# Refining a nanobody against a helical target from Nitrospirota

The target is the serine-tRNA synthetase type1 N-terminal domain-containing protein from Nitrospirota, possibly shown as a single domain.

Target sequence: MWKRIKNNFDSGIGRIKWFSSILSERMKIEFSVIKLVSDRDKKEKERAEKLRLIGERVFELKEQQDKNVLKDKVIAGSISEIEKLNAEIEDINKKVSEVSKVEG

Starting nanobody, the binder, numbered sequentially like the target: EVQLVESGGGLVQAGGSLRLSCAASGSTISDNAMGWYRQAPGKQRVVVASILENGSAYYSNSVKGRFTISRDNAKNTVYLQMNSLKPEDTAVYYCWLLKDDGIAYWGQGTQVTVSS

In silico complex, binder last:
């Protein structure tokens, strides 16, 4: 009989559930760090894509003589998403630092 | 169903090299974090190396600079190149794959024995 092991990282980064009871506490910590770093890298890639979209949209608007690009729907939406991603990435960085101190 | 098959283990003298292979089926390696852990007799399993979906690689301090993890997406296979082997590297080496649903998969393991 095996038992699924739940991860204590429930605070908005996603959960890592271990399905084997043979995992040591050390391995659970290591897998948790791997998943946190993976999630952070995905969010950093998404953030870069949003910045790219902002740049393309600004380039499109240069021909229209639009005076307030920050009110453009695409740009404002992308900025809002970048702010959310920044907060999520910072939260992950804090969690990685905290888990690394326990490990090390 | 995800299946992982390790190979490439054996007996080698200290200072020697081995290359472990991990063939995956039932899941695409490029979509998942993967890696290796090892278990020496009477000891707990410890992660040795990992490779993320974007190709970034991470190593335990005990193997950093000596081991290299890599992948070949066309063969759906992950490798662990082990150089400058030491007797303390003697262990069963297991490949693992970490799914987003929180389930870790591993294979049968391959024995690595480093004689002094």
């Amino acid at each position: 009989m095996w038992k699924r092991i739940k991860n204590n990282f429930d605070s908005g980064i996603g959960r890592i559930k271990w399905f084997s009871s043979i995992l040591s506490e050390r391995m659970k910590i290591e897998f948790s760090v791997i998943k946190l770093v993976s999630d952070r890298d995905k969010k950093e890639k998404e953030r870069a894509e949003k910045l790219r979209l902002i740049g393309e949209r600004v380039f499109e608007l240069k021909e229209q003589q639009d005076k307030n690009v920050l009110k453009d729907k695409v740009i404002a939406g992308s900025i809002s998403e970048i702010e959310k991603l920044n907060a999520e990435i910072e939260d992950i960085n804090k969690k990685v630092s905290e888990v690394s101190k326990v490990e090390g | 169903e995800v299946q992982l098959v390790e190979s490439g283990g054996g007996l080698v003298q200290a200072g020697g090299s081995l290359r472990l292979s991990c063939a995956a089926s039932g899941s695409t390696i490029s979509d998942n974090a993967m890696g290796w852990y090892r278990q020496a007799p009477g000891k707990q399993r410890v992660v040795v190396a990992s490779i993320l979906e974007n190709g970034s690689a991470y190593y335990s301090n005990s193997v950093k600079g000596r081991f290299t993890i890599s992948r070949d997406n066309a063969k759906n296979t992950v490798y662990l190149q082990m150089n400058s082997l030491k007797p303390e590297d003697t262990a069963v080496y297991y490949c693992w794959l970490l799914k987003d649903d929180g389930i870790a998969y591993w294979g049968q393991g391959t024995q690595v024995t480093v004689s002094s």

The structures and binding effects described here are all computed estimates, not measurements, and only experiments could confirm them.

## 1. L52N, W96L and D100W

Made together on the starting design, these three substitutions were predicted to diminish binding, so the starting design remained the current lead. In that design, Leu52 in CDR2 sat against the target's Val37, while in CDR3 Trp96 covered Phe31 and Ile34 and Asp100 formed salt bridges with Lys35 and Lys42. The variant's modelled pose was too uncertain to show what replaced them. One likely factor is charge: Trp100 cannot pair with the lysines as an aspartate can. The three effects cannot be separated.

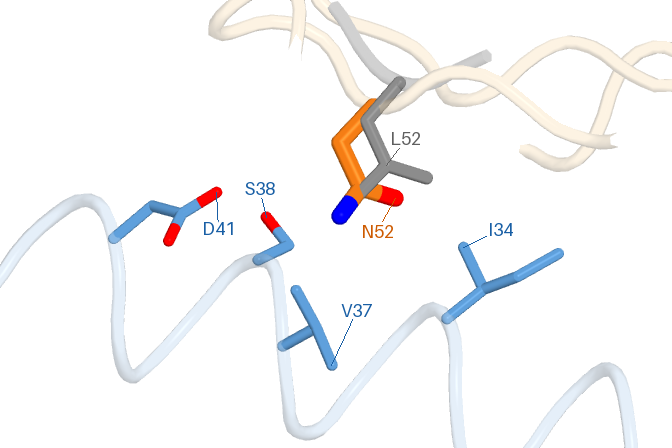
Close-up of L52N, with the old side chain in gray, the new one in orange and target residues Ile34, Val37, Ser38 and Asp41 in blue. Here and below, any dashes link polar atoms that lie close in one sampled model; a bond that most other predictions lack is treated as absent in the text.

## 2. A104L

This single CDR3 substitution outperformed the starting design in silico and became the current lead. Ala104 had made only slight contact with the target's Trp18 and Phe31. Leu104 lay firmly against Phe31, and its backbone hydrogen-bonded with the backbone of Ile16. Elsewhere, Leu98 gained contact with Lys35 while Asp100 lost its salt bridge to that same lysine. The probable reason for the gain is size: leucine offers more hydrophobic surface to Phe31 than alanine does.

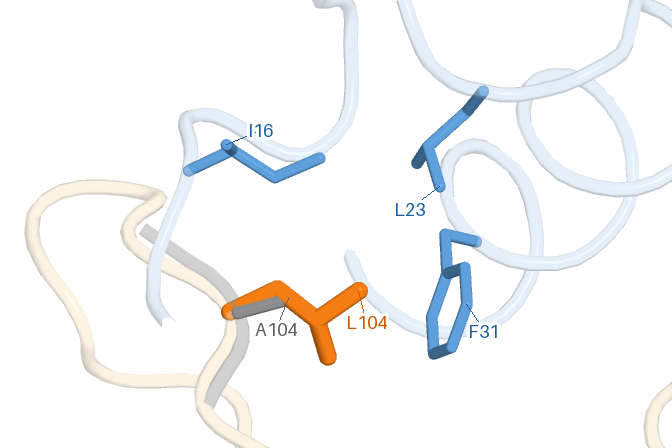
Close-up of A104L, with the old binder laid onto the new pose and target residues Ile16, Leu23 and Phe31 drawn.

## 3. L52H, L98H and Y105H

With three histidines introduced at once, predicted binding was greatly reduced, and the A104L design stayed in the lead. Leu52 had rested on Val37, Leu98 on Trp18 and Lys35, and Tyr105, also in CDR3, on Arg15. None of the replacement contacts could be assigned with confidence. Histidine is more polar than leucine, so it probably suits the hydrophobic surroundings of positions 52 and 98 less well. Which substitution did the most harm is unknown.

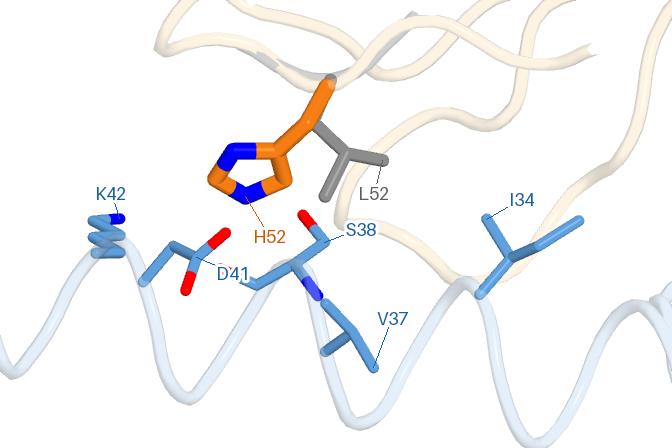
Close-up of L52H, with the variant laid onto the earlier design's pose and target residues Ile34, Val37, Ser38, Asp41 and Lys42 drawn.

## 4. L98V

Shortening this one CDR3 side chain underperformed the current lead in silico, and the substitution was dropped. Leu98 had touched the target's Trp18 and Lys35; Val98 touched Phe31 instead. The change also left Asp100 near Asp39, a pairing of like charges. Valine is still hydrophobic but smaller, so the likeliest cost is reach. Because nothing else was altered, the predicted loss belongs to this substitution.

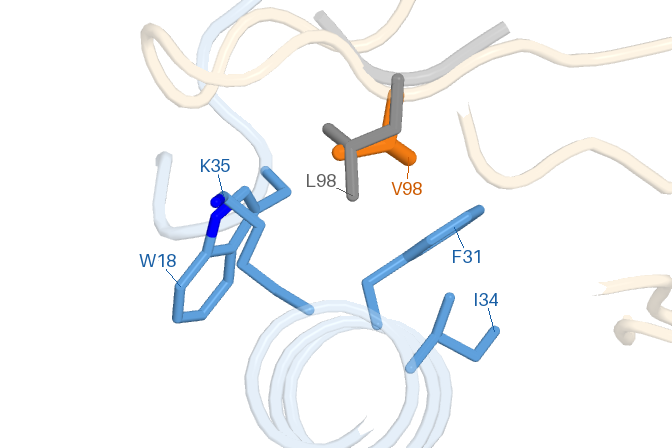
Close-up of L98V, with target residues Trp18, Phe31, Ile34 and Lys35 drawn.

## 5. G102M, L104D and Y105Q

This CDR3 trio fell far below the current lead in predicted binding, and the lead did not change. Before the substitutions, the backbone of Gly102 hydrogen-bonded with that of Trp18, Leu104 covered Phe31 and bonded through its backbone to Ile16, and Tyr105 lay on Arg15. No dependable contacts could be read for the new residues. Asp104 probably contributed to the drop, since it places a negative charge where a hydrophobic side chain had met Phe31, but the trio does not isolate it.

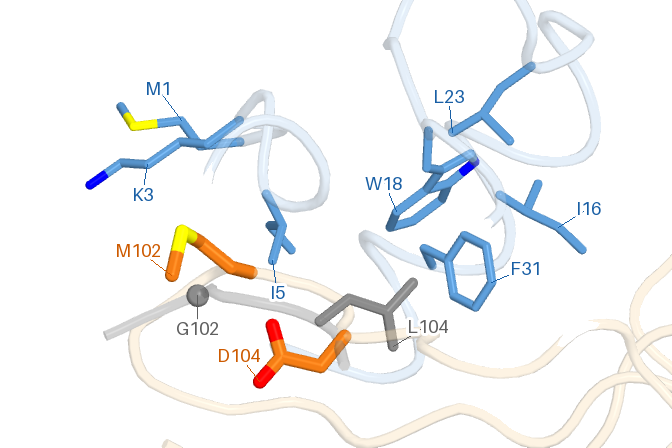
Close-up of L104D and G102M, with target residues including Ile16, Trp18, Leu23 and Phe31 drawn.

## 6. W96L

On its own, this CDR3 substitution was predicted to diminish binding severely, so Trp96 was kept. The tryptophan had spanned Phe31 and Ile34 on the target. The model gave no trustworthy placement for Leu96. Leucine is hydrophobic too, which suggests that the loss comes from its smaller size: it can cover less of that two-residue patch. Here the effect can be assigned to position 96 alone.

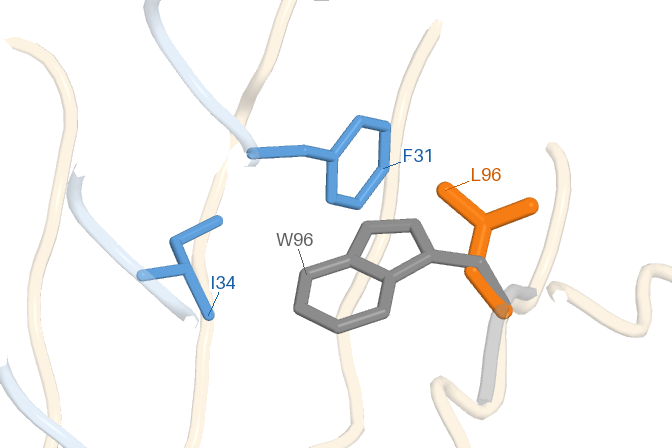
Close-up of W96L, with the variant laid onto the earlier design's pose and target residues Phe31 and Ile34 drawn.

## 7. E53T, N54R and G102Y

Two CDR2 substitutions and one in CDR3 together reduced predicted binding, leaving the current lead in place. Glu53 had hydrogen-bonded to Ser38, whereas Thr53 held no steady contact. Asn54 had hydrogen-bonded to Asp41, and Arg54 merely lay against it. Tyr102 kept the backbone bond to Trp18 and added contact with Phe19. Asp101 also gained contacts with Trp18 and Lys35, but Asp100 lost its salt bridge with Lys42. The lost polar and charged contacts may have outweighed the added aromatic one.

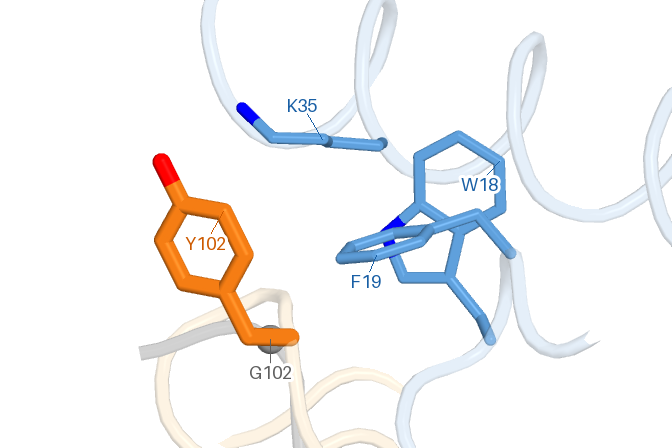
Close-up of G102Y, with target residues Trp18, Phe19 and Lys35 drawn.

## 8. L52F, L98M and L104K

This combination underperformed in silico, and the current lead was retained. Several contacts actually grew: Phe52 reached Ile34, Val37 and Ser38, and Met98 met Phe31, Ile34 and Lys35. Lys104 still touched Phe31 but no longer had the backbone bond to Ile16. The whole pose shifted, and Gly102 lost its backbone bond to Trp18. Lysine's charge is probably a poor match for the hydrophobic spot at position 104, though the other two substitutions could share the blame.

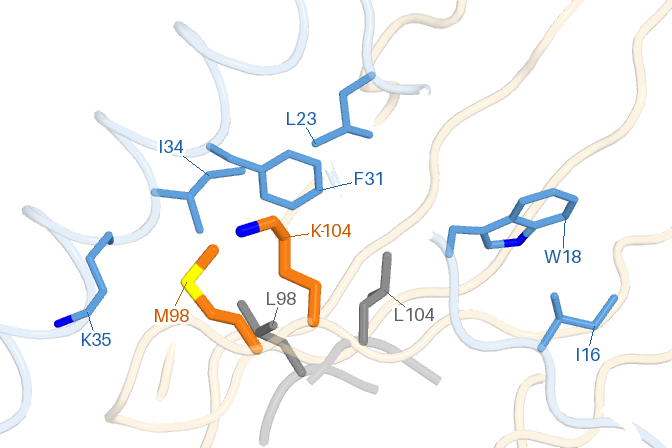
Close-up of L104K and L98M, with target residues Ile16, Trp18, Leu23, Phe31, Ile34 and Lys35 drawn.

## 9. W96V

Valine at this CDR3 position caused a large drop in predicted binding, and the current lead again carried on unchanged. Trp96's contacts with Phe31 and Ile34 were at stake, and the variant's pose was too unsure to say what Val96 touched. As with leucine at this position, the simplest inference is that a much smaller side chain leaves part of the hydrophobic patch uncovered.

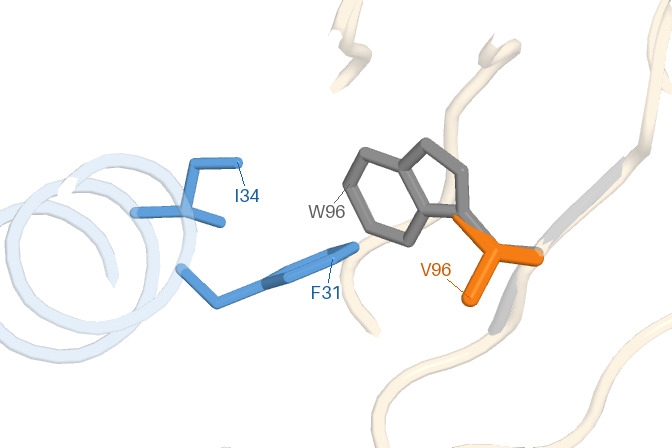
Close-up of W96V, with the variant laid onto the earlier design's pose and target residues Phe31 and Ile34 drawn.

## 10. S50A, W96Y and G102N

Predicted binding was much weaker with these three together, so none was carried forward. Ser50 in CDR2 had only grazed Ile34, Trp96 had covered Phe31 and Ile34, and Gly102 had held Trp18 backbone to backbone. The model could not settle the new contacts. Tyrosine keeps an aromatic ring at position 96 but is smaller and more polar than tryptophan, which may have hurt. The grouping prevents a firm assignment.

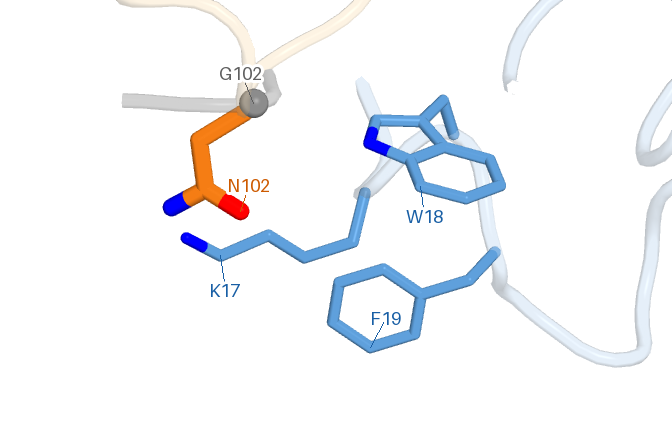
Close-up of G102N, with the variant laid onto the earlier design's pose and target residues Lys17, Trp18 and Phe19 drawn.

## 11. L52Q, W96S and G102R

This set was also predicted to diminish binding by a wide margin, and the current lead stood. The contacts at risk were Leu52 with Val37, Trp96 with Phe31 and Ile34, and the backbone bond between Gly102 and Trp18. No reliable replacements emerged. Glutamine and serine are both polar, so they probably make poor substitutes for side chains that met hydrophobic target residues. The contribution of Arg102 remains open.

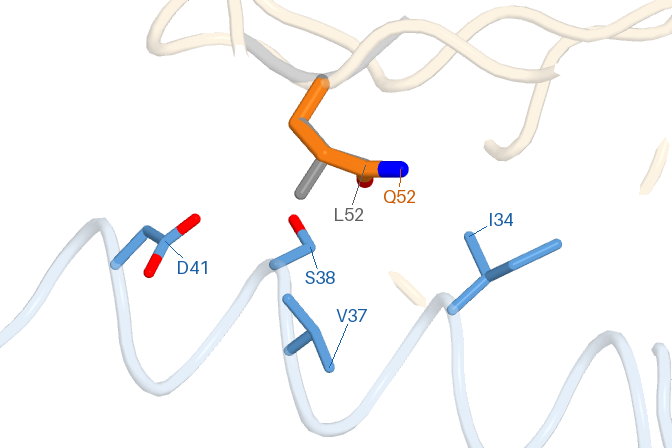
Close-up of L52Q, with the variant laid onto the earlier design's pose and target residues Ile34, Val37, Ser38 and Asp41 drawn.

## 12. A33N, N54S and I103D

One substitution in each CDR gave a combination that outperformed the A104L design in silico, and all three joined the current lead. Ala33 had barely met Ile34; Asn33 rested on it and hydrogen-bonded to Ser38. Ser54 kept the hydrogen bond to Asp41 and added packing. Ile103 had lain against Lys17, while Asp103 formed a salt bridge with it. That opposite-charge pairing is a plausible source of the gain, but the three were not tested apart. Some contacts were lost, including Glu53's hydrogen bond to Ser38.

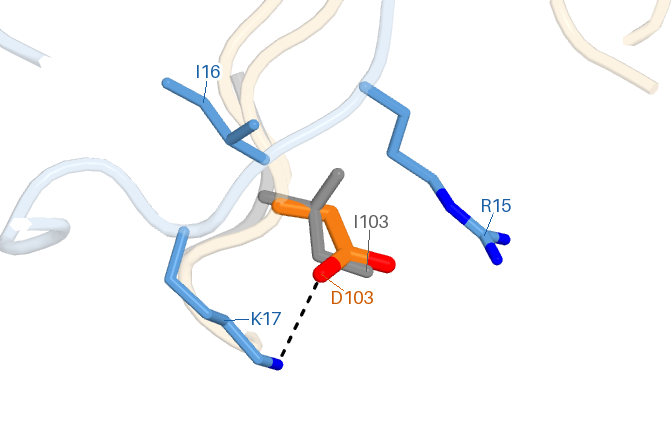
Close-up of I103D, with target residues Arg15, Ile16 and Lys17 drawn.

## 13. L98Y, D100N and L104I

Applied to the new lead, these CDR3 substitutions reduced predicted binding and were set aside. Tyr98 exchanged Trp18 for Phe31 and Lys35. Asn100 kept a hydrogen bond to Lys42 in place of Asp100's salt bridge. Ile104 touched Leu23 and Phe31 but lost the backbone bond to Ile16. The pose shifted as well, bringing Tyr37 into a hydrogen bond with Glu30. Part of the loss may come from neutral asparagine giving up the charge attraction to Lys42.

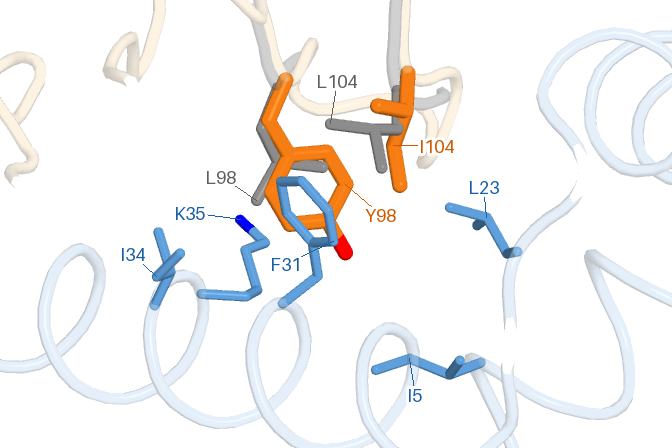
Close-up of L104I and L98Y, with the old binder laid onto the new pose and target residues Ile5, Leu23, Phe31, Ile34 and Lys35 drawn.

## 14. Y58F, L104D and Y105N

This trio was predicted to bind far less well than the current lead, which was kept. Tyr58 in CDR2 had rested on Val37, Leu104 on Phe31 with its backbone bonded to Ile16, and Tyr105 on Arg15. The variant's contacts could not be modelled with confidence. Asp104 again puts a charge in a hydrophobic setting, a likely but unisolated cause.

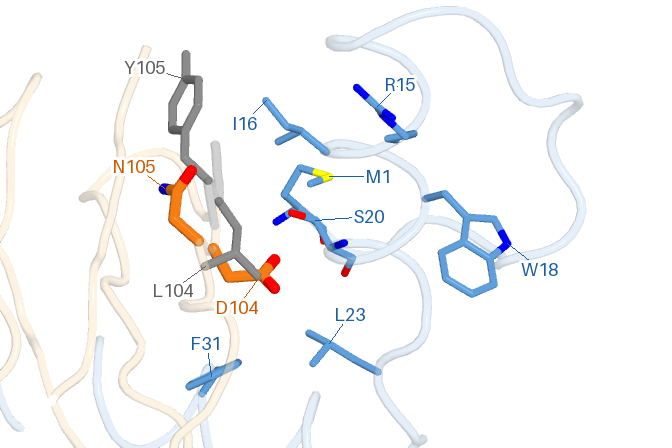
Close-up of L104D and Y105N, with target residues including Arg15, Ile16, Trp18, Leu23 and Phe31 drawn.

## 15. S50G, L52S and L104F

Together these substitutions sharply reduced predicted binding, and the current lead held. Phe104 made more contacts than Leu104, touching Phe9, Ile16, Trp18 and Phe31 while keeping the backbone bond to Ile16. Gly50 still only brushed Ile34. Ser52, however, gave up Val37 and Ser38 for a hydrogen bond to Asp41, and Tyr58 also left Val37. Losing hydrophobic cover over Val37 may explain part of the drop, though the contacts do not fully account for its size.

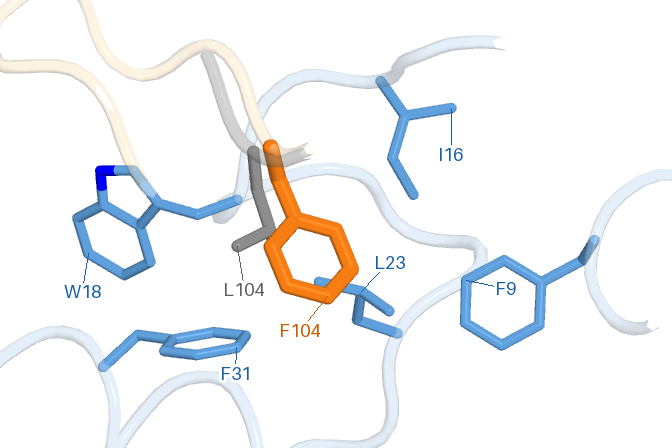
Close-up of L104F, with target residues Phe9, Ile16, Trp18, Leu23 and Phe31 drawn.

## 16. S56R, Y58L and G102D

This combination was predicted to boost binding over the current lead and replaced it. Ser56 in CDR2 had hardly met Asp41; Arg56 formed a salt bridge with it, despite lying near the like-charged Arg40. Leu58 gave up Tyr58's contact with Val37 and only skimmed Ile34. Asp102 preserved the backbone bond to Trp18. Asp100 lost its salt bridge with Lys42, while Leu98 gained Phe31. The new charge pair at Arg56 probably helped, but the individual contributions are unresolved.

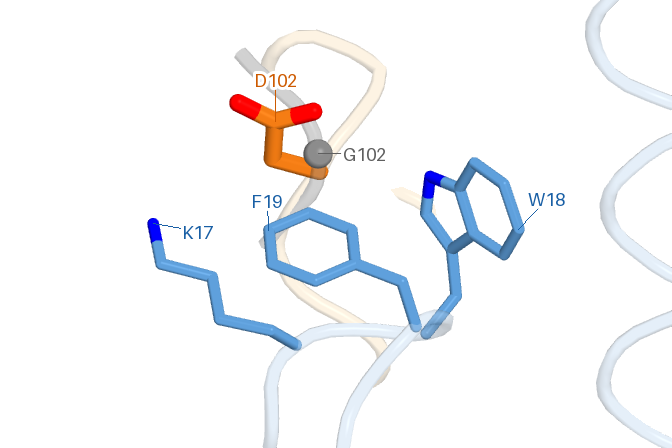
Close-up of G102D, with target residues Lys17, Trp18 and Phe19 drawn.

The last lead is the best design overall, with predicted binding far better than that of the starting nanobody, although its modelled interface is only moderately confident.

Final nanobody: EVQLVESGGGLVQAGGSLRLSCAASGSTISDNNMGWYRQAPGKQRVVVASILESGRALYSNSVKGRFTISRDNAKNTVYLQMNSLKPEDTAVYYCWLLKDDDDLYWGQGTQVTVSS

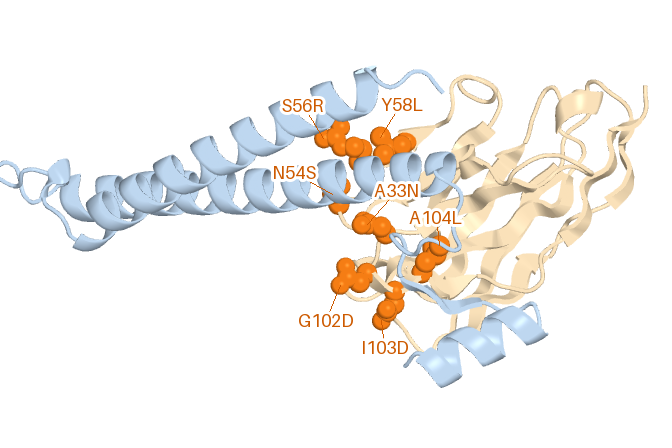
The whole final complex, with the target in pale blue, the binder in pale orange and the side chains that differ from the start as orange spheres.

## What this target wants from a binder

The predictions favor a hydrophobic core in CDR3, placed against the target's Trp18, Phe31 and Ile34. Position 96 wants the full size of tryptophan: leucine and valine each failed alone. Position 98 favors leucine, since valine alone was worse. Position 104 also favors leucine, which improved on alanine by itself. Aspartate, lysine, isoleucine and phenylalanine there appeared only in losing combinations, so their separate costs are uncertain.

Around that core, the predictions favor charges that complement the target's own. Asp103 faces Lys17 and Arg56 faces Asp41, while Asn33 and Ser54 add hydrogen bonds to Ser38 and Asp41. All four arrived in winning groups, so their individual value is unproven. Asp102 did too, and its recorded contact is through the backbone.

Leu52 and Tyr105 are best left alone for now, as every replacement tried there belonged to a losing set. Asp100 is less clear: its replacements also lost in combination, yet the final design did without its lysine salt bridge.

The things to avoid are trimming Trp96 or Leu98, placing a charge at position 104, and giving up hydrophobic cover at position 52. More contacts alone are no guarantee, since some losing designs gained them.